# Substitutions in an antibody Fv against a bacterial glyoxalase

Target, a bacterial glyoxalase: MSYDMMVFDPAVAPRDAAAFLEWYDAQTEWSEKHEYDDPAVSVPALQAWFAAIVEHFPPMNGPLADDEDDRPEVTDYSVGQHVIYASFADSVAENAHGLVQVLANAHQVGFFDASGDGAIVFPDGTVVVPE

Starting Fv (heavy chain H: and light chain L:, each numbered sequentially): VH: EVQLVQSGAEVKKPGESLKISCKGSGYTFTDYAMGWVRQMPGKGLEWMGDILPVISRSYYSEKFKVQVTISADKSISTAYLQWSSLKASDTAMYYCARIPLTQGFAIDYWGQGTLVTVSS VL: DIVMTQTPLSLSVTPGQPASISCRSSQSIESNYGIISLHWYLQKPGQSPQLLIYEVSNRYEGVPDRFSGSGSGTDFTLKISRVEAEDVGVYYCMQKRRGKRTFGQGTKVEIK

This is the structural model for those sequences.
């Protein structure tokens, strides 16, 4: 079981709930021409967010993954140009939920609570909840 | 304004336990990490460990990880440094240190220090 | 652990003259994402330390522009373009890499 959350580039994400969900669906088709395991493809703010979160929730794949690390904090990240999608183990989800949001605010990126209430949070404080 | 207010100076004997505190105010406590830094008399700065209160997780220097416990109480915005059995070599000034989760995790504010003296 | 070595350990400077402090790491401290968490602190006599420079070259708010930082790889420098009496104290570099922090041993700056 996993708890999924996404951080995103607020400059390109729609602020309308229905439009955001369509954009989210398109982003999560993973159609960019690169491996989705290296934040070098991401906009700078997402790169900074990723560098911070992996100190606490290490990546499962990509250049920094440790094959021998089996801690529940090891997390599956899908890293695109404008989004980073993270699937956390249920046992660490409450901690992850707190840290993902604190870091999103600190690095001025958007937050989408994909497995939760579907809250869409922009760094200017705007919150959108789909129906 | 940001303030880190540490508990007062301590005079202890070898073998005694001790828990010192650092209360953060003027900011959202769970938005930051808190570190502890030792300075022995006439010596330089030594990192002991950090705590990230939002996830209640502590990270230790190898030198200190079996010697001290770092904890926090989010409800009162307070971090702690604790020894189960003090040694004379623990005599030092201890600083708490606020760490933003940006700026390369630099220490941006320091407490006033807690002097701990351990002697027979 | 990464060792940070400062040179010189002590420095006497005529007021108004420049000062330069070197900090060298035992291995690269650049993250796999290009971030260098190398910071400079000043501890004035009888005071807690204070942040001067973060991430190699960024002055912290309120720090005078006579302080500048530079470096890459393993070699980092703090420069004070014109030393003033209020700059007296011990200067420390600190690095953060893979969840660990290490300070240099400090450079005492005095006015002669």
């Amino acid at each position: 079981m996993s708890y999924d959350m996404m951080v995103f580039d607020p400059a390109v994400a729609p602020r309308d709930a229905a439009a955001f969900l369509e954009w989210y669906d398109a982003q999560t088709e993973w159609s960019e021409k690169h491996e989705y395991d290296d934040p070098a493809v991401s906009v700078p703010a997402l790169q900074a967010w990723f560098a911070a979160i992996v100190e606490h929730f290490p990546p499962m794949n990509g250049p920094l993954a440790d094959d021998e690390d089996d801690r529940p904090e090891v997390t599956d990240y899908s890293v695109g140009q404008h989004v980073i999608y993270a699937s956390f183990a249920d046992s660490v989800a409450e901690n992850a939920h707190g840290l993902v949001q604190v870091l999103a605010n600190a690095h001025q990126v958007g937050f989408f609570d994909a497995s939760g209430d579907g809250a869409i949070v922009f760094p200017d404080g705007t919150v959108v909840v789909p129906e | 304004e940001v303030q880190l207010v540490q508990s007062g100076a301590e005079v202890k004997k070898p073998g005694e336990s001790l828990k010192i505190s650092c209360k953060g105010s003027g900011y959202t406590f769970t938005d930051y990490a808190m570190g502890w830094v030792r300075q022995m008399p006439g010596k330089g700065l030594e990192w002991m460990g950090d705590i990230l209160p939002v996830i209640s997780r502590s990270y230790y220097s190898e030198k200190f990880k079996v010697q001290v416990t770092i904890s926090a109480d989010k409800s009162i915005s307070t971090a702690y440094l604790q020894w189960s059995s003090l040694k004379a070599s623990d005599t030092a000034m201890y600083y708490c240190a606020r760490i933003p989760l940006t700026q390369g995790f630099a220490i941006d504010y320091w407490g006033q220090g807690t002097l701990v003296t351990v002697s027979s | 652990d990464i060792v940070m070595t400062q040179t010189p350990l002590s420095l006497s400077v005529t007021p108004g003259q420049p000062a330069s402090i070197s900090c060298r790491s035992s291995q690269s401290i650049e993250s796999n994402y290009g971030i260098i968490s190398l910071h400079w602190y000043l501890q004035k006599p009888g005071q807690s330390p204070q942040l001067l420079i973060y991430e190699v070259s960024n002055r912290y708010e309120g720090v005078p522009d006579r302080f500048s930082g530079s470096g890459s790889g393993t070699d980092f420098t703090l420069k004070i373009s014109r030393v003033e009496a209020e700059d007296v104290g011990v200067y420390y570099c600190m690095q953060k890499r893979r969840g660990k922090r290490t300070f240099g041993q400090g450079t005492k700056v005095e006015i002669k």

All structures and binding effects here, however plausible, were computed rather than measured.

## H:D31I, H:L52I, H:V54E and H:L101I

These four substitutions were predicted to diminish binding greatly, and the mutant could not be placed reliably. Originally, H:Leu52 and H:Val54 in CDR-H2 covered target His56, Gly98 and Leu99, while H:Asp31 in CDR-H1 grazed Val102. H:Leu101 in CDR-H3 met target Leu103 and made a backbone hydrogen bond to His107. A glutamate beside nonpolar Leu99 may have been costly, but its effect was not isolated.

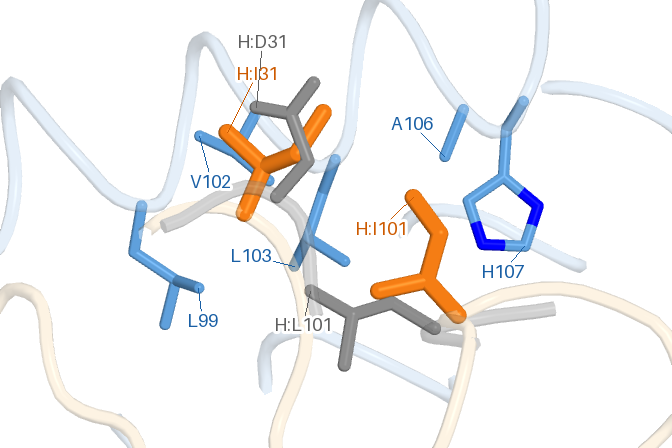
H:L101I and H:D31I overlaid on the earlier pose, with old side chains gray, new ones orange, and target Leu99, Val102, Leu103, Ala106 and His107 blue. These views use one predicted model apiece and draw its polar contacts as dashes; the description keeps to bonds found in a majority of the models.

## H:D31P, H:L52M, H:F105R and L:Y33F

By the model, this mutant was far less likely to bind than the start, and no dependable complex emerged. H:Phe105 in CDR-H3 had rested on target Ala52, and L:Tyr33 in CDR-L1 on Pro39, Phe50, Ala51, Val54 and Leu64. Arginine against a nonpolar spot, or proline constraining CDR-H1, could have contributed.

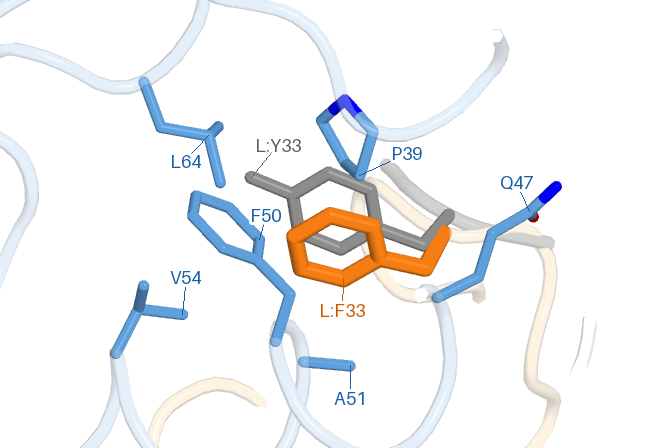
L:Y33F overlaid on the earlier pose, near target Pro39, Phe50, Ala51 and Leu64.

## L:G99T

L:G99T came out ahead in the prediction and became the running best. Glycine at this CDR-L3 position had no lasting target contact, whereas threonine just reached Glu55. So light a contact explains little; threonine may also have steadied the loop.

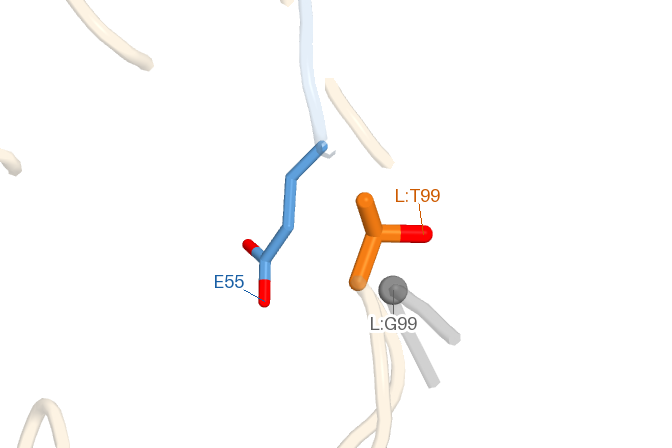
L:G99T beside target Glu55.

## H:L52F

Predicted binding was weaker with H:L52F, which was set aside. Leucine had spanned target His56 and Leu99, but phenylalanine kept only His56. H:Leu101 gained packing against target Val102, apparently without compensating.

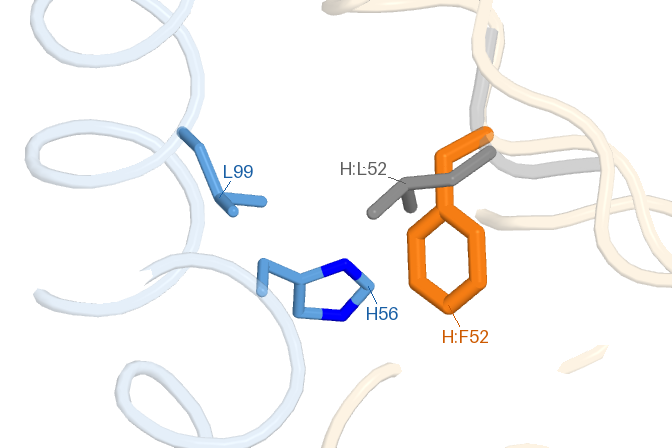
H:L52F beside target His56 and Leu99.

## H:L52K, H:I55V, L:N32D and L:Y33W

This combination fell far behind the running best in the prediction, with no reliable placement. H:Ile55 in CDR-H2 had lain against target Asn95 and Leu99, and L:Asn32 in CDR-L1 against Leu64. The mutant put charges at two leucine-facing positions, shortened H:Ile55 and enlarged L:Tyr33, any of which might have disturbed the fit.

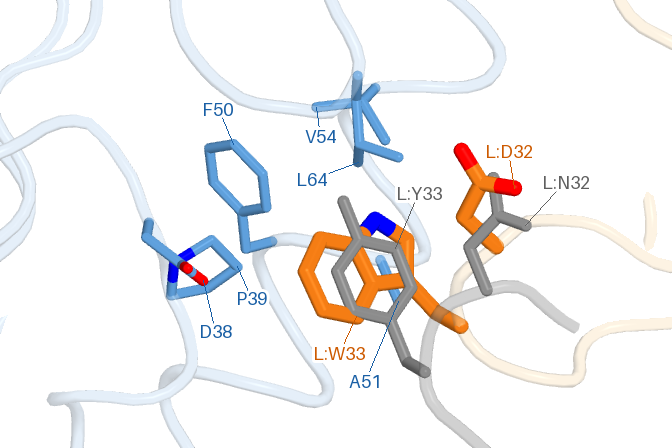
L:Y33W and L:N32D near target Asp38, Pro39, Phe50 and Leu64.

## H:F105Y and L:R98K

Together, H:F105Y and L:R98K were predicted to boost binding, and both joined the running best. Phenylalanine's packing against target Ala52 gave way to light tyrosine contacts with Ala52 and Glu55. In CDR-L3, L:Lys98 brushed Glu55 as arginine had. A hydroxyl may suit that acidic neighbor, though neither substitution was tested alone.

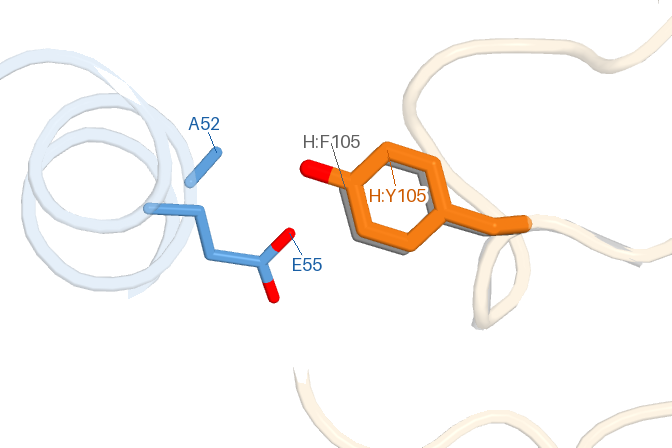
H:F105Y beside target Ala52 and Glu55.

## H:L52Q, H:V54Y, H:Y59T and L:Y33H

Predicted binding was much weaker for this mutant, whose position on the target was uncertain. H:Tyr59 in CDR-H2 had packed against target His56 and hydrogen-bonded to it, a reach threonine probably lacked. H:Val54 had nestled against target Gly98, Leu99 and Val102, where tyrosine might crowd. The more polar H:Gln52 and smaller L:His33 could also have cost packing.

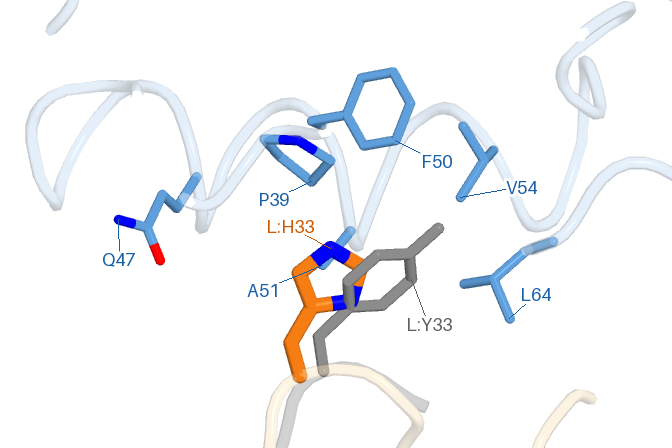
L:Y33H overlaid on the earlier pose, near target Pro39, Phe50, Ala51 and Leu64.

## H:R57T and H:Y59H

This CDR-H2 pair made the Fv less likely to bind, by the model. H:Arg57 had formed a salt bridge with Glu73 in a target loop, while threonine held no steady contact. H:His59 only grazed target His56, without tyrosine's hydrogen bond. Either loss could explain the decline.

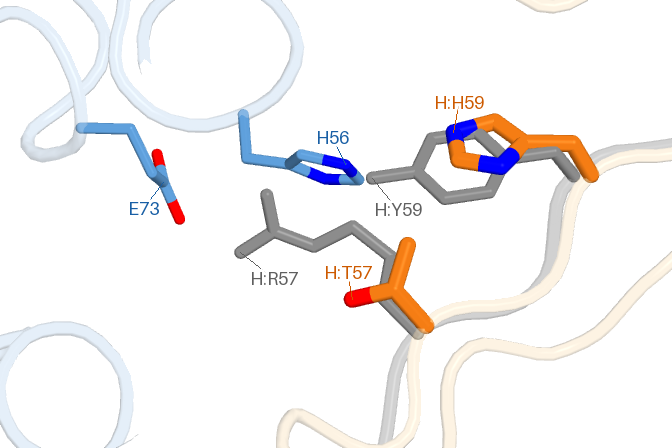
H:Y59H and H:R57T with target His56 and Glu73.

## H:R57Y

H:R57Y alone was predicted to diminish binding sharply. It removed the positive charge paired with target Glu73, and no trustworthy complex was obtained. Because the threonine-containing mutant had suffered less, the bulky ring may have added a penalty of its own.

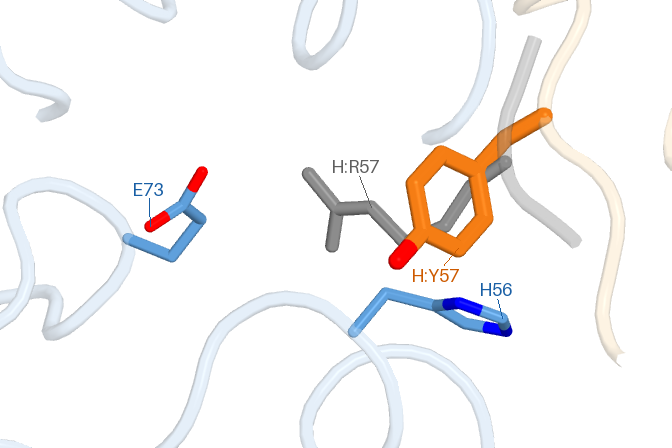
H:R57Y with target His56 and Glu73.

## H:L52F alongside H:Tyr105 and L:Lys98

On this background, H:L52F came out ahead in the prediction and was carried forward. Phenylalanine again kept target His56 and lost Leu99, so the contacts did not explain the reversal. The effect may have depended on the two substitutions adopted in between.

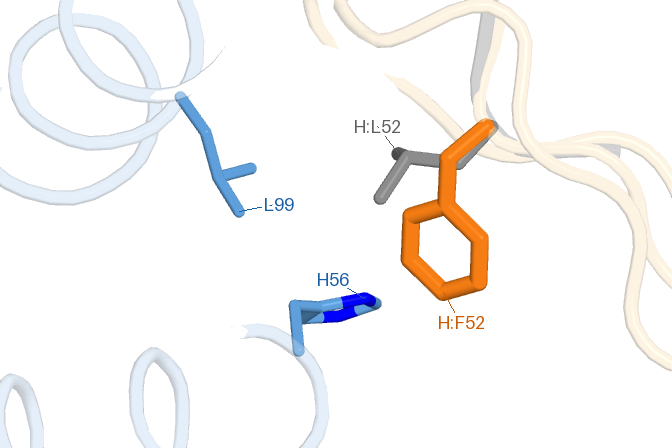
H:L52F near target His56 and Leu99.

## H:F52L, L:N32S, L:Y33I and L:K96R

Predicted binding was stronger with these four, and the mutant became the running best. H:Leu52 regained target Leu99. L:Ile33 left most of tyrosine's patch for the target's helical Gln47, Ala48 and Ala51, where alanines plausibly suited a compact aliphatic side chain. L:Ser32 only skimmed target Ala51 and Leu64.

In CDR-L3, L:Arg96 preserved lysine's salt bridge to target Glu55, and L:Thr99 now packed against that glutamate. H:Leu101 lost its backbone hydrogen bond to target His107. No single substitution could be credited.

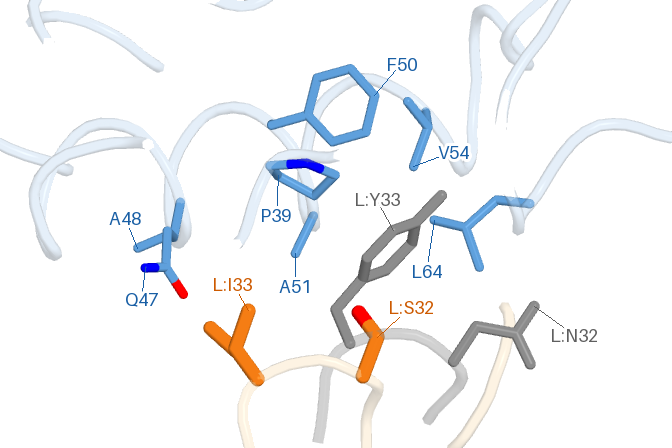
L:Y33I and L:N32S near target Pro39, Gln47, Ala48, Ala51 and Leu64.

## L:R96W

L:R96W left the Fv far less likely to bind, by the model. Tryptophan lay against target Glu55 but could not replace the salt bridge, and L:Thr99 lost its packing there. Bulk seemed a poor substitute for charge.

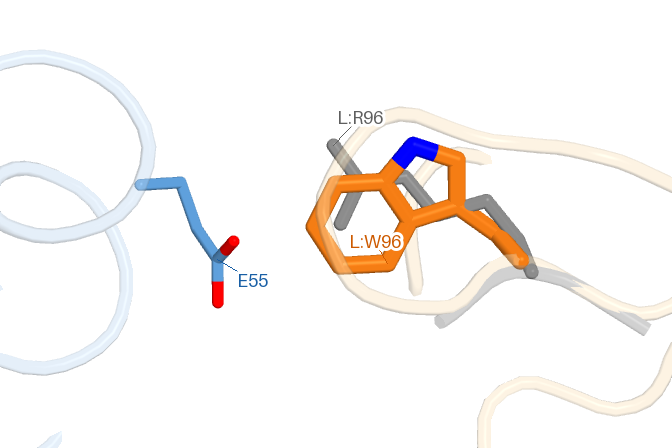
L:R96W beside target Glu55.

## L:S31R, L:S32L, L:I33Y and L:R97H

This mutant came out behind in the prediction. In CDR-L1, L:Arg31 added a salt bridge to target Glu55 where serine had no stable contact, and L:Leu32 settled against Ala51 and Leu64. L:Tyr33 kept target Gln47 but traded Ala48 and Ala51 for Pro39 and Ala40. Neither residue at L:97 in CDR-L3 engaged the target steadily, and H:Leu52 lost target Leu99. The lost packing may have outweighed the additions.

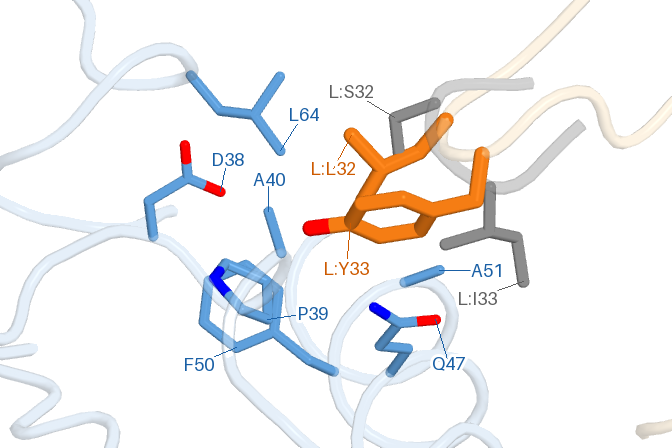
L:I33Y and L:S32L near target Pro39, Ala40, Gln47, Ala51 and Leu64.

## L:R96L

With L:R96L, predicted binding was far weaker. Leucine made no persistent target contact, so the Glu55 salt bridge vanished, as did L:Thr99's packing there. H:Leu101 recovered its backbone hydrogen bond to target His107, but the charge pair appeared to matter more.

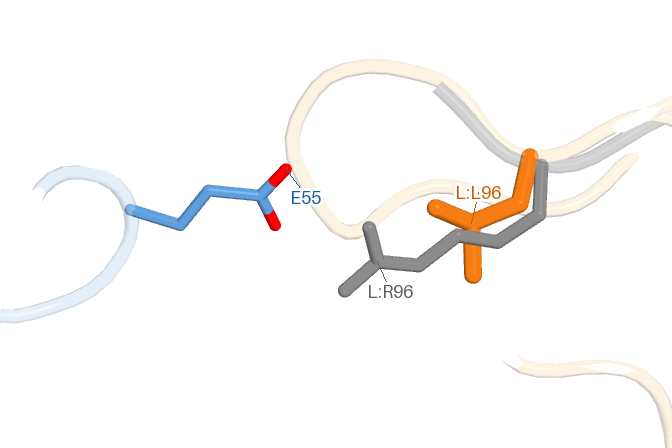
L:R96L beside target Glu55.

## H:T28I, L:S32I, L:I33Y and L:R96K

These substitutions were predicted to diminish binding greatly. H:28 in CDR-H1 had no steady target contact before or after. L:Ile32 leaned on target Leu64, and L:Tyr33 exchanged Gln47 and Ala48 for Pro39 and Phe50. L:Thr99 lost its packing against target Glu55, while H:Leu101 regained the bond to His107. L:Lys96 still paired with Glu55, suggesting that the salt bridge alone was not enough.

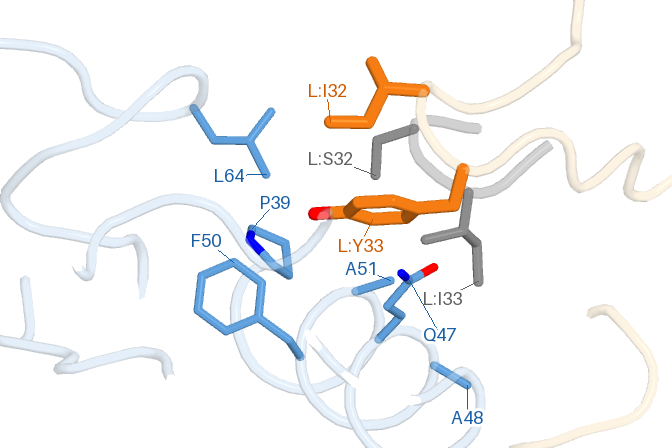
L:I33Y and L:S32I near target Pro39, Gln47, Ala48, Phe50 and Leu64.

## H:R57F and H:L101I

The pair finished far behind the running best in the prediction. H:Arg57 had bridged to target Glu73 despite the like charge of nearby Arg71; phenylalanine lay against His56 instead. H:Ile101 kept target Leu103 and added Val102 and Ala106. The lost salt bridge was the likelier cause, given H:R57Y, though isoleucine could have contributed.

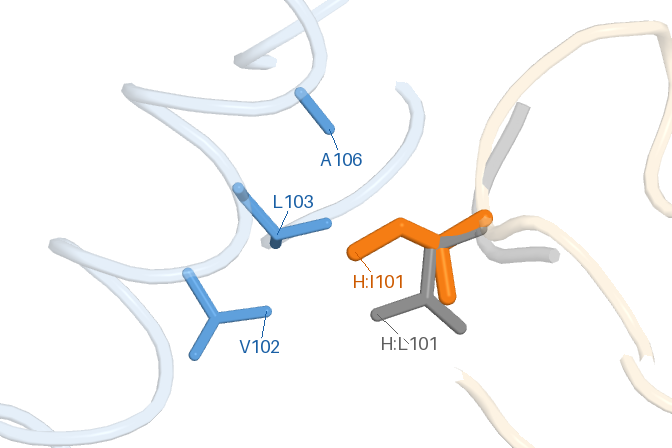
H:L101I with target Val102, Leu103 and Ala106.

## H:F105Y, L:N32S, L:Y33I, L:K96R, L:R98K and L:G99T combined

The best design overall carried these six substitutions. Its predicted binding was far stronger than the start's, and its interface was modelled with confidence.

Final Fv: VH: EVQLVQSGAEVKKPGESLKISCKGSGYTFTDYAMGWVRQMPGKGLEWMGDILPVISRSYYSEKFKVQVTISADKSISTAYLQWSSLKASDTAMYYCARIPLTQGYAIDYWGQGTLVTVSS VL: DIVMTQTPLSLSVTPGQPASISCRSSQSIESSIGIISLHWYLQKPGQSPQLLIYEVSNRYEGVPDRFSGSGSGTDFTLKISRVEAEDVGVYYCMQRRKTKRTFGQGTKVEIK

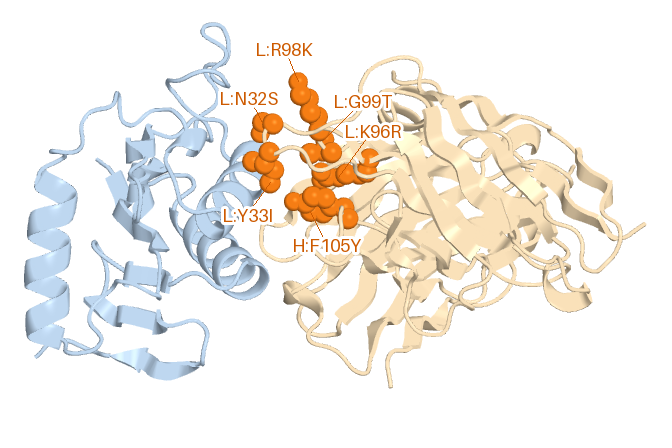
The whole final complex, with the target pale blue, the binder pale orange and side chains differing from the start as orange spheres.

The predictions favored positive side chains facing two target glutamates: H:Arg57 at Glu73, and L:Arg96 at Glu55 with L:Thr99 alongside. Aliphatic H:Leu52, H:Val54 and H:Ile55 surrounded target Leu99, although phenylalanine at H:52 went either way. H:Tyr59 offered target His56 a ring and a hydrogen bond, while H:Leu101 and H:Thr102 covered Leu103 and Ala106. Small L:Ser32 and aliphatic L:Ile33 near target Ala51 were favored only as part of a combination, as were H:Tyr105 and L:Lys98.

The predictions argued most clearly against uncharged replacements for H:Arg57 or L:Arg96. Less certainly, since other substitutions came along, they disfavored charges facing target Leu99 and a return to tyrosine at L:33 beside a bulkier L:32.